# Minibinder design review: CoA-binding domain-containing protein

The target is a CoA-binding domain-containing protein from unclassified bacteria.

Target sequence: MTAQDILRTKKTFAVVGATPDPWKYGYEVLATLIEAGYTVLPINPKYPEIEGIRCYASLADLPQKPEVVISALAPANTERVVEKVQELGIELLWMPPGCWSEEAVKKCEAIGQPFIYDVCPIGTLKMMQRGSEQK

Starting minibinder sequence: GSEEEKKRLMEEMEREAEELVKEGKYELLMALFKKYYKKINEVSGMKAIEYYGPVAKLWKKLLP

Backbone model:
Amino acid sequence: MTAQDILRTKKTFAVVGATPDPWKYGYEVLATLIEAGYTVLPINPKYPEIEGIRCYASLADLPQKPEVVISALAPANTERVVEKVQELGIELLWMPPGCWSEEAVKKCEAIGQPFIYDVCPIGTLKMMQRGSEQK
Amino acid sequence: GSEEEKKRLMEEMEREAEELVKEGKYELLMALFKKYYKKINEVSGMKAIEYYGPVAKLWKKLLP
């Protein structure tokens, strides 16, 4: 399943590492997906909300199970997300560029967790929207 | 210093990205951004979550 297939078919996302800091990747992932009409659940134990959106301390605290978890975290922190995502039965873990490690990928493979890595969801969405507008 | 080289590389990256868009070579943007992340991290230690924030803004600017 490609990044484009995921964005065409999935509707509910969680962003681990979401943040109110507009200069951070986690902010842009959260903001851009919401603007595009997706249901997006921000995860960061540091914040009770981000720009008026309720933010949850962990994936286990979510009021509904997301179809996709995007880890906008440093590689070492993403490694810990892999186990939680599998425990909760999340369909797909997405680890964007700079948010993955060889260890995180090996963990996904070893435990059978479906994943995609090293592809930017924002860039994918923008290229899809441009192509969609020309049809 | 390292801060000056980081700034120079970010500006260079933006210029190359704009040129790729003018040439219609959108498929090359992701590889370009990854190439510059490696260079900028090497000279400054800048982390991905700090680098890809501005890059995300650039995606939105280039493909509005």

All structures here, and the effect assigned to each sequence change, come from computational prediction rather than measurement.

## 1. Pro54Ile

Pro54Ile, in the binder's third helix, is predicted to be harmful. The original proline only grazes the target's Trp23, and isoleucine finds no consistent partner at all. Farther along the helix, binder Lys60 loses its salt bridge to target Glu35.

So slight a contact hardly explains the result. Proline restricts the backbone and often bends a helix, so it may help set the shape that presents neighboring residues to the target. The starting design remains the current lead.

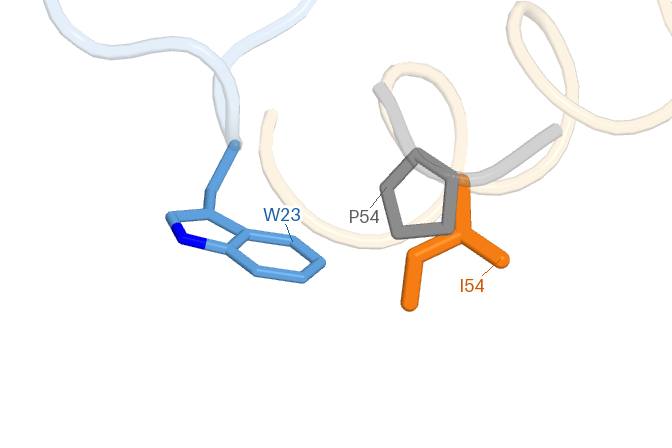
Pro54Ile beside target Trp23, with the old side chain in gray, the new one in orange and target residues in blue. Here and below, any dashes link polar atoms that lie close in one sampled model; the discussion ignores those that don't recur across predictions.

## 2. Trp59Glu

The Trp59Glu substitution is predicted to be very harmful. Trp59, late in the third helix, lies against Ile122, Gly123 and Met127 on a target helix. With glutamate there, the binder cannot be placed on the target with confidence.

Glycine has no side chain, so it leaves room for a broad ring to settle between hydrophobic neighbors. Glutamate probably both uncovers that surface and brings a charge to a place poorly suited to one. Trp59 stays.

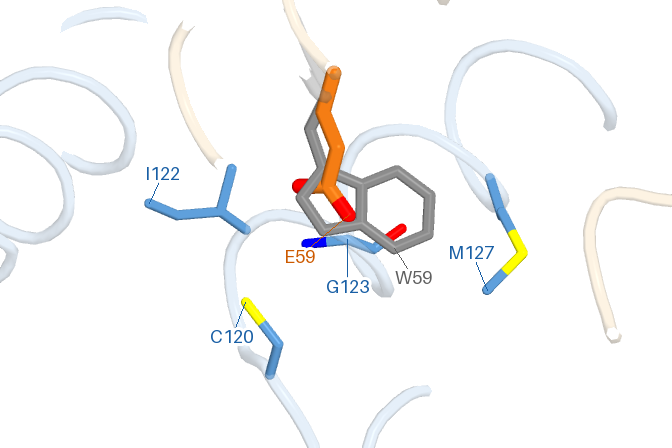
Trp59Glu, laid onto the earlier design's pose, with target Cys120, Ile122, Gly123 and Met127.

## 3. Glu50Tyr

Near the start of the third helix, Glu50Tyr is also predicted to be very harmful. The glutamate forms a salt bridge with Lys24 in a target loop, whereas the tyrosine variant has no reliable modelled pose. Tyrosine removes the negative charge and adds a bulky ring, and this variant alone cannot say which matters more. The current lead is unchanged.

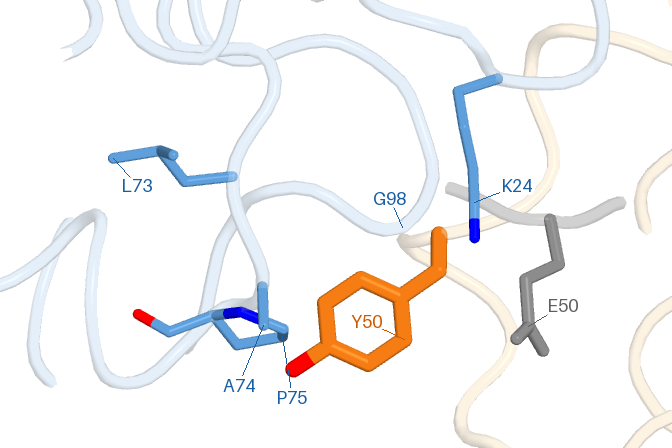
Glu50Tyr, superposed on the earlier design's pose, with target Lys24, Leu73, Ala74, Pro75 and Gly98.

## 4. Leu63Asp

Leu63Asp, in the loop at the binder's C-terminal end, is predicted to do severe harm. Leucine packs against the target's Lys126 and Arg130, and replacing it with aspartate leaves the placement of the binder uncertain.

An acid might seem a natural partner for these basic residues. However, lysine and arginine carry their charges on long hydrocarbon stems, which offer a surface for nonpolar packing. Short, strongly hydrated aspartate is probably a poor match for that surface. The substitution is dropped.

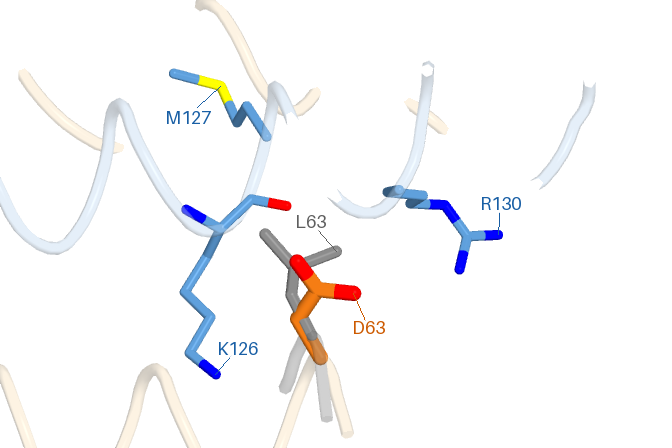
Leu63Asp, laid onto the earlier design's pose, with target Lys126, Met127 and Arg130.

## 5. Leu63Lys

Leu63Lys puts the opposite charge at the same loop position and is likewise predicted to be very harmful. In place of leucine's packing against target Lys126 and Arg130, no dependable arrangement of the complex emerges.

Repulsion from those basic residues may contribute. Since both charges fare badly, though, the simpler inference is that the position needs a nonpolar side chain. The current lead keeps its leucine.

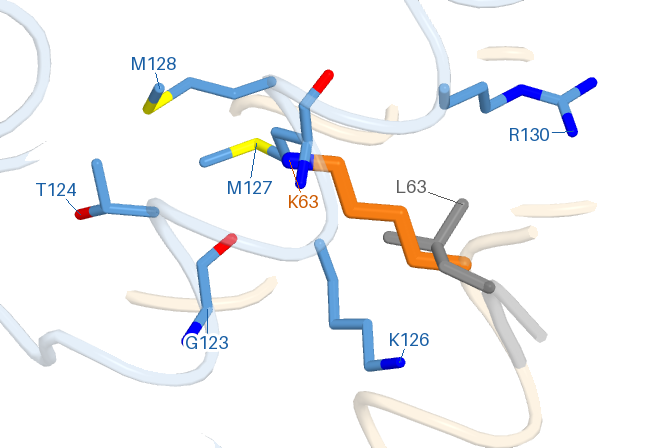
Leu63Lys, superposed on the earlier design's pose, with target Gly123, Thr124, Lys126, Met127, Met128 and Arg130.

## 6. Gly53Asp

A strongly harmful effect is predicted for Gly53Asp, in the third helix. Gly53 makes only glancing contact with the target's Trp23, Lys24, Tyr25 and Glu28, yet the aspartate variant yields no trustworthy pose.

A glycine so near this stretch of the target may be valuable for the space it leaves. Aspartate would probably crowd the approach of the helix and could put a negative charge close to Glu28. Gly53 is retained.

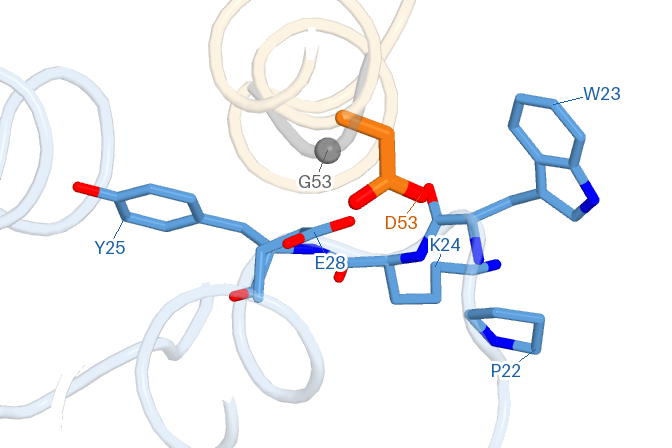
Gly53Asp, laid onto the earlier design's pose, with target Pro22, Trp23, Lys24, Tyr25 and Glu28.

## 7. Glu50His

Glu50His, early in the third helix, is predicted to be very harmful. It removes the carboxylate that pairs with target Lys24, and the model again fails to settle on a complex.

Histidine is smaller than tyrosine and can form hydrogen bonds, but it is mostly neutral at physiological pH. The two results together point toward a need for negative charge, although both replacements are rings and shape could also matter. The current lead stands.

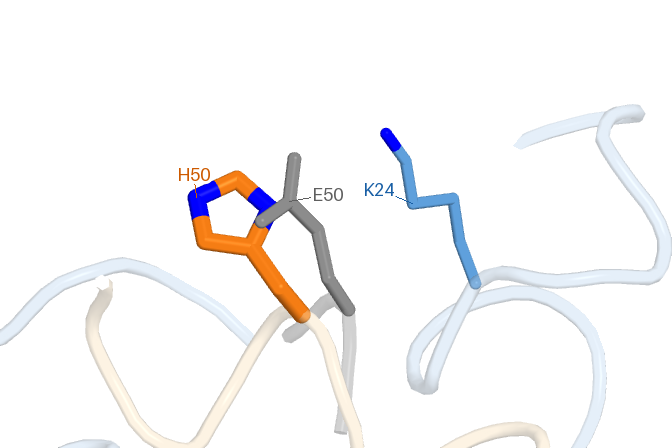
Glu50His, superposed on the earlier design's pose, with target Lys24.

## 8. Ala48Lys

For Ala48Lys, also early in the third helix, the predicted effect is highly harmful. Alanine rests against Gly98 in a target loop, while the lysine variant has no convincing position on the target.

A methyl group packed against glycine implies a close approach to the target's backbone. There is probably too little room for a long side chain, and little to compensate its charge. The starting design is still the current lead.

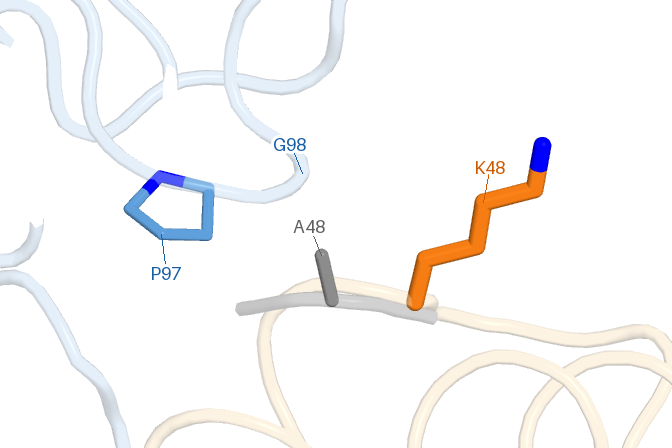
Ala48Lys, laid onto the earlier design's pose, with target Pro97 and Gly98.

## 9. Met30Glu

Met30Glu, in the binder's second helix, is predicted to be helpful. Methionine packs against the target's Val119, Gly123 and Thr124. Glutamate keeps the Val119 contact, gives up the others and forms a hydrogen bond to the backbone of Cys120. Nearby, binder Tyr26 gains packing against target Met127.

Cys120 lies in the loop just before a target helix, where backbone NH groups often lack partners. A carboxylate is a good acceptor for such groups and may also suit the partial positive charge at the start of a helix. This variant becomes the current lead.

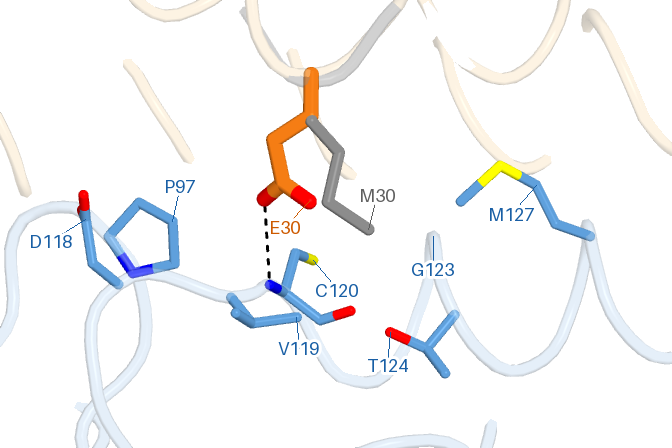
Met30Glu with target Pro97, Asp118, Val119, Cys120, Gly123, Thr124 and Met127.

## 10. Leu63Ile

Leu63Ile, in the C-terminal loop, is predicted to be helpful as well. In the current lead, leucine packs against target Lys126, Met127 and Arg130. Isoleucine loses Met127 but keeps the others, and its backbone now forms a hydrogen bond to Lys126.

The surroundings adjust too. Binder Trp59 gains packing on target Lys126, while binder Lys60 loses it. The binder also gives up Tyr26's hydrogen bond to Arg130 and Lys57's packing on Glu28. Isoleucine branches closer to the backbone than leucine, which may position the loop better while preserving its nonpolar character. The current lead now carries Met30Glu + Leu63Ile.

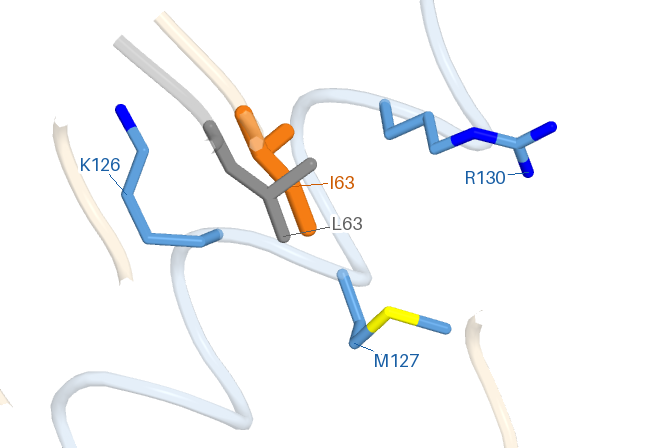
Leu63Ile with target Lys126, Met127 and Arg130.

## 11. Glu30Gln

Despite its conservative chemistry, Glu30Gln in the second helix is predicted to be very harmful. Glutamine retains the hydrogen bond to the backbone of target Cys120 and adds one to Thr124, but loses glutamate's packing on Val119.

The two side chains are almost the same size, so the loss of charge is a likely cause, perhaps together with the lost packing. A neutral amide is a weaker acceptor than a carboxylate, and an extra hydrogen bond need not make up for that. Glu30 stays.

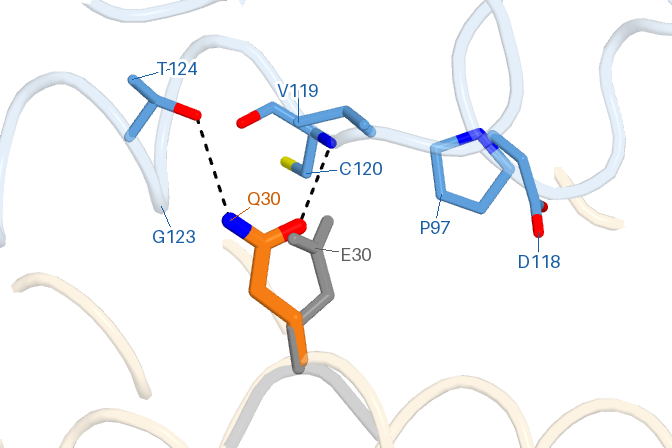
Glu30Gln with target Pro97, Asp118, Val119, Cys120, Gly123 and Thr124.

## 12. Ile63Phe

Ile63Phe, in the terminal loop, is predicted to be strongly harmful. Local contacts do not explain this: like isoleucine, phenylalanine packs on target Lys126 and Arg130 and makes the backbone hydrogen bond to Lys126.

The differences lie elsewhere. Binder Glu30 loses its packing on Val119, Lys34 loses its packing on Pro97, and Ile49 loses its backbone hydrogen bond to the backbone of Tyr25. In exchange, binder Tyr26 hydrogen bonds to Arg130, Ala56 packs on Tyr25 and Lys57 packs on Glu28. The larger ring may shift the whole binder, suggesting that size matters here as well as hydrophobicity. The current lead keeps Ile63.

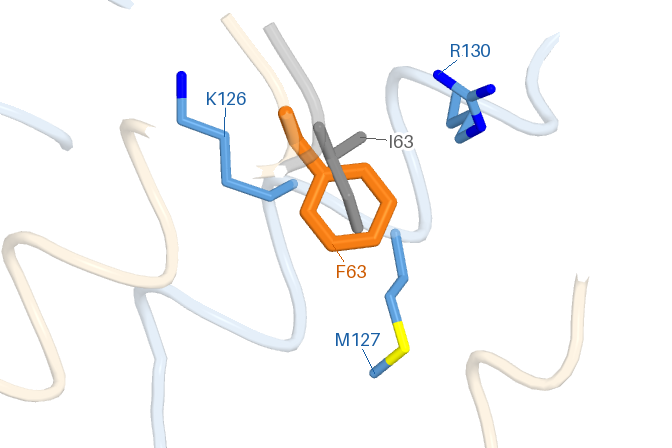
Ile63Phe with target Lys126, Met127 and Arg130.

## 13. Tyr52Trp

Enlarging a ring in the third helix with Tyr52Trp is predicted to be harmful. Both side chains pack against the target's Tyr25 and Pro97, so the larger one finds no new partner.

Binder Trp59, however, trades its contacts with Ile122 and Lys126 for Cys120, and Glu30 loses its packing on Val119. Binder Ala56 and Lys57 gain packing on Tyr25 and Glu28, respectively. The extra bulk appears to be accommodated at the expense of the fit elsewhere. Tyr52 is kept.

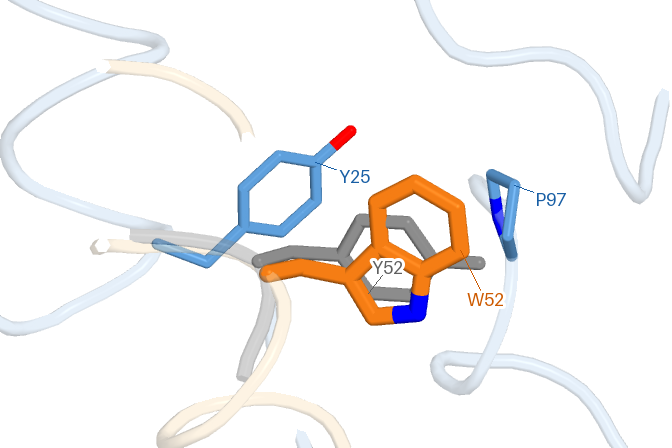
Tyr52Trp with target Tyr25 and Pro97.

## 14. Glu50Asp

Glu50Asp, near the start of the third helix, is predicted to be helpful. In the current lead, glutamate both packs against target Lys24 and forms a salt bridge with it, and aspartate does the same.

The contacts therefore do not account for the gain. A shorter side chain may hold the charge in place with less flexibility to lose. Set beside the tyrosine and histidine variants, the result supports a preference for an acid here. The current lead becomes Met30Glu + Leu63Ile + Glu50Asp.

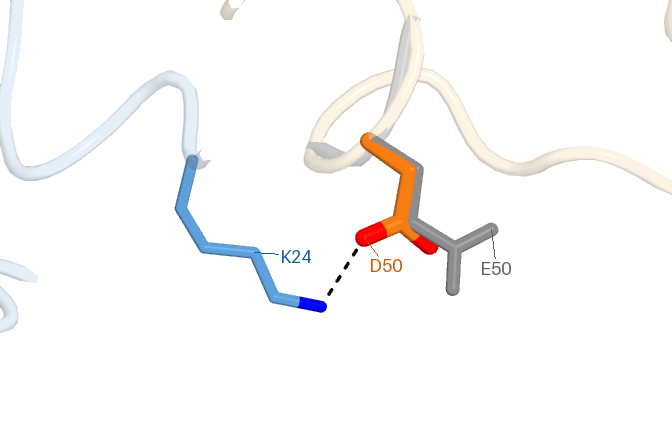
Glu50Asp with target Lys24.

## 15. Glu30Leu

The prediction for Glu30Leu, in the second helix, is that it is very harmful. Glutamate's packing on target Val119 and its hydrogen bond to the Cys120 backbone both disappear, and leucine makes no lasting contact of its own.

Binder Lys34 also loses packing on Pro97 and Asp118, and Ile49 loses its backbone hydrogen bond to Tyr25. The same contacts appear as with Ile63Phe: binder Tyr26 with Arg130, Ala56 with Tyr25 and Lys57 with Glu28. Leucine seems to offer neither methionine's flexible reach nor glutamate's charged acceptor. The substitution is not carried forward.

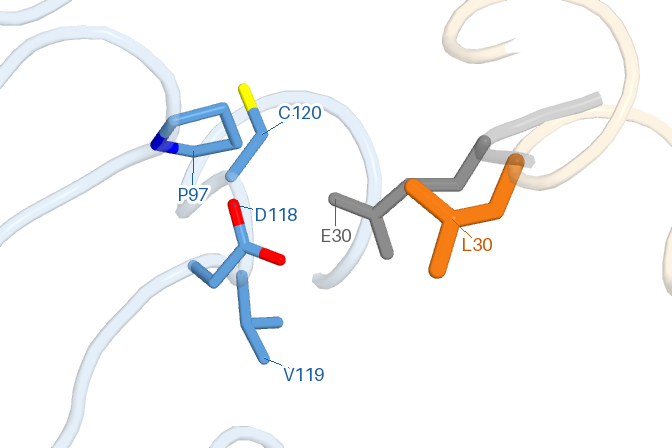
Glu30Leu with target Pro97, Asp118, Val119 and Cys120.

## 16. Tyr26Leu

In the second helix, Tyr26Leu is predicted to be harmful. Tyrosine packs against the target's Met127 and Arg130, and leucine touches the same residues, so the contacts leave the cause open. A flat aromatic ring may cover methionine and arginine more effectively than a smaller, branched side chain. The current lead retains Tyr26.

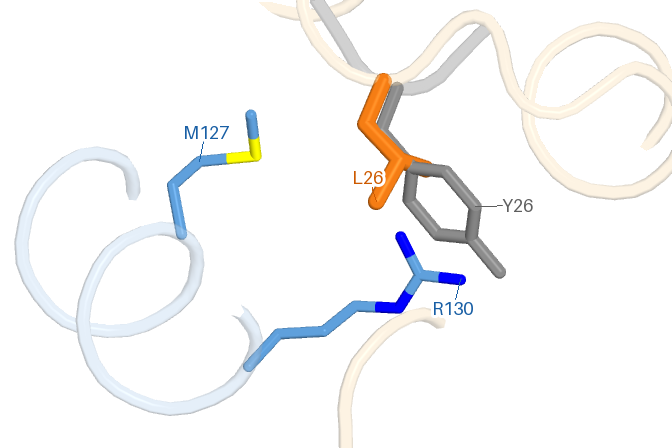
Tyr26Leu with target Met127 and Arg130.

## The resulting design

The best design overall is Met30Glu + Glu50Asp + Leu63Ile. It is predicted to be much better than the starting design, and its interface is modelled with confidence.

Final sequence: GSEEEKKRLMEEMEREAEELVKEGKYELLEALFKKYYKKINEVSGMKAIDYYGPVAKLWKKLIP

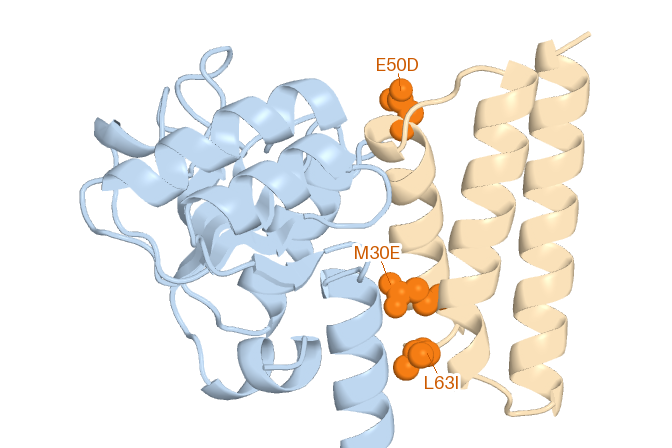
The whole final complex, with the target in pale blue, the binder in pale orange and the side chains changed from the start as orange spheres.

## What this target wants from a binder

The predictions favor acids at two binder positions: Glu30, which hydrogen bonds to the backbone of target Cys120, and Asp50, which pairs with target Lys24. Against the target helix bearing Ile122, Lys126, Met127 and Arg130, they favor aromatic Trp59 and Tyr26 together with compact, nonpolar Ile63. Tyr52 suits target Tyr25 and Pro97. Ala48 and Gly53 appear to need to stay small, and proline is preferred to isoleucine at position 54.

Other modelled contacts come from positions that were never varied, so their importance is untested. Binder Lys34 forms a salt bridge with target Asp118, Lys57 with Glu28, and Lys60 with Glu28 and Glu35. Binder Ile49 packs on Leu73 and hydrogen bonds to Tyr25 backbone to backbone, while Ala56 packs on Glu28 and Ile122.

The predictions argue against replacing the acids at positions 30 and 50 with neutral residues, introducing charged side chains at 48, 53, 59 or 63, using bulkier residues at 52 or 63, and trading the ring at 26 for leucine. They favor matching each site's charge and available space over simply adding contacts.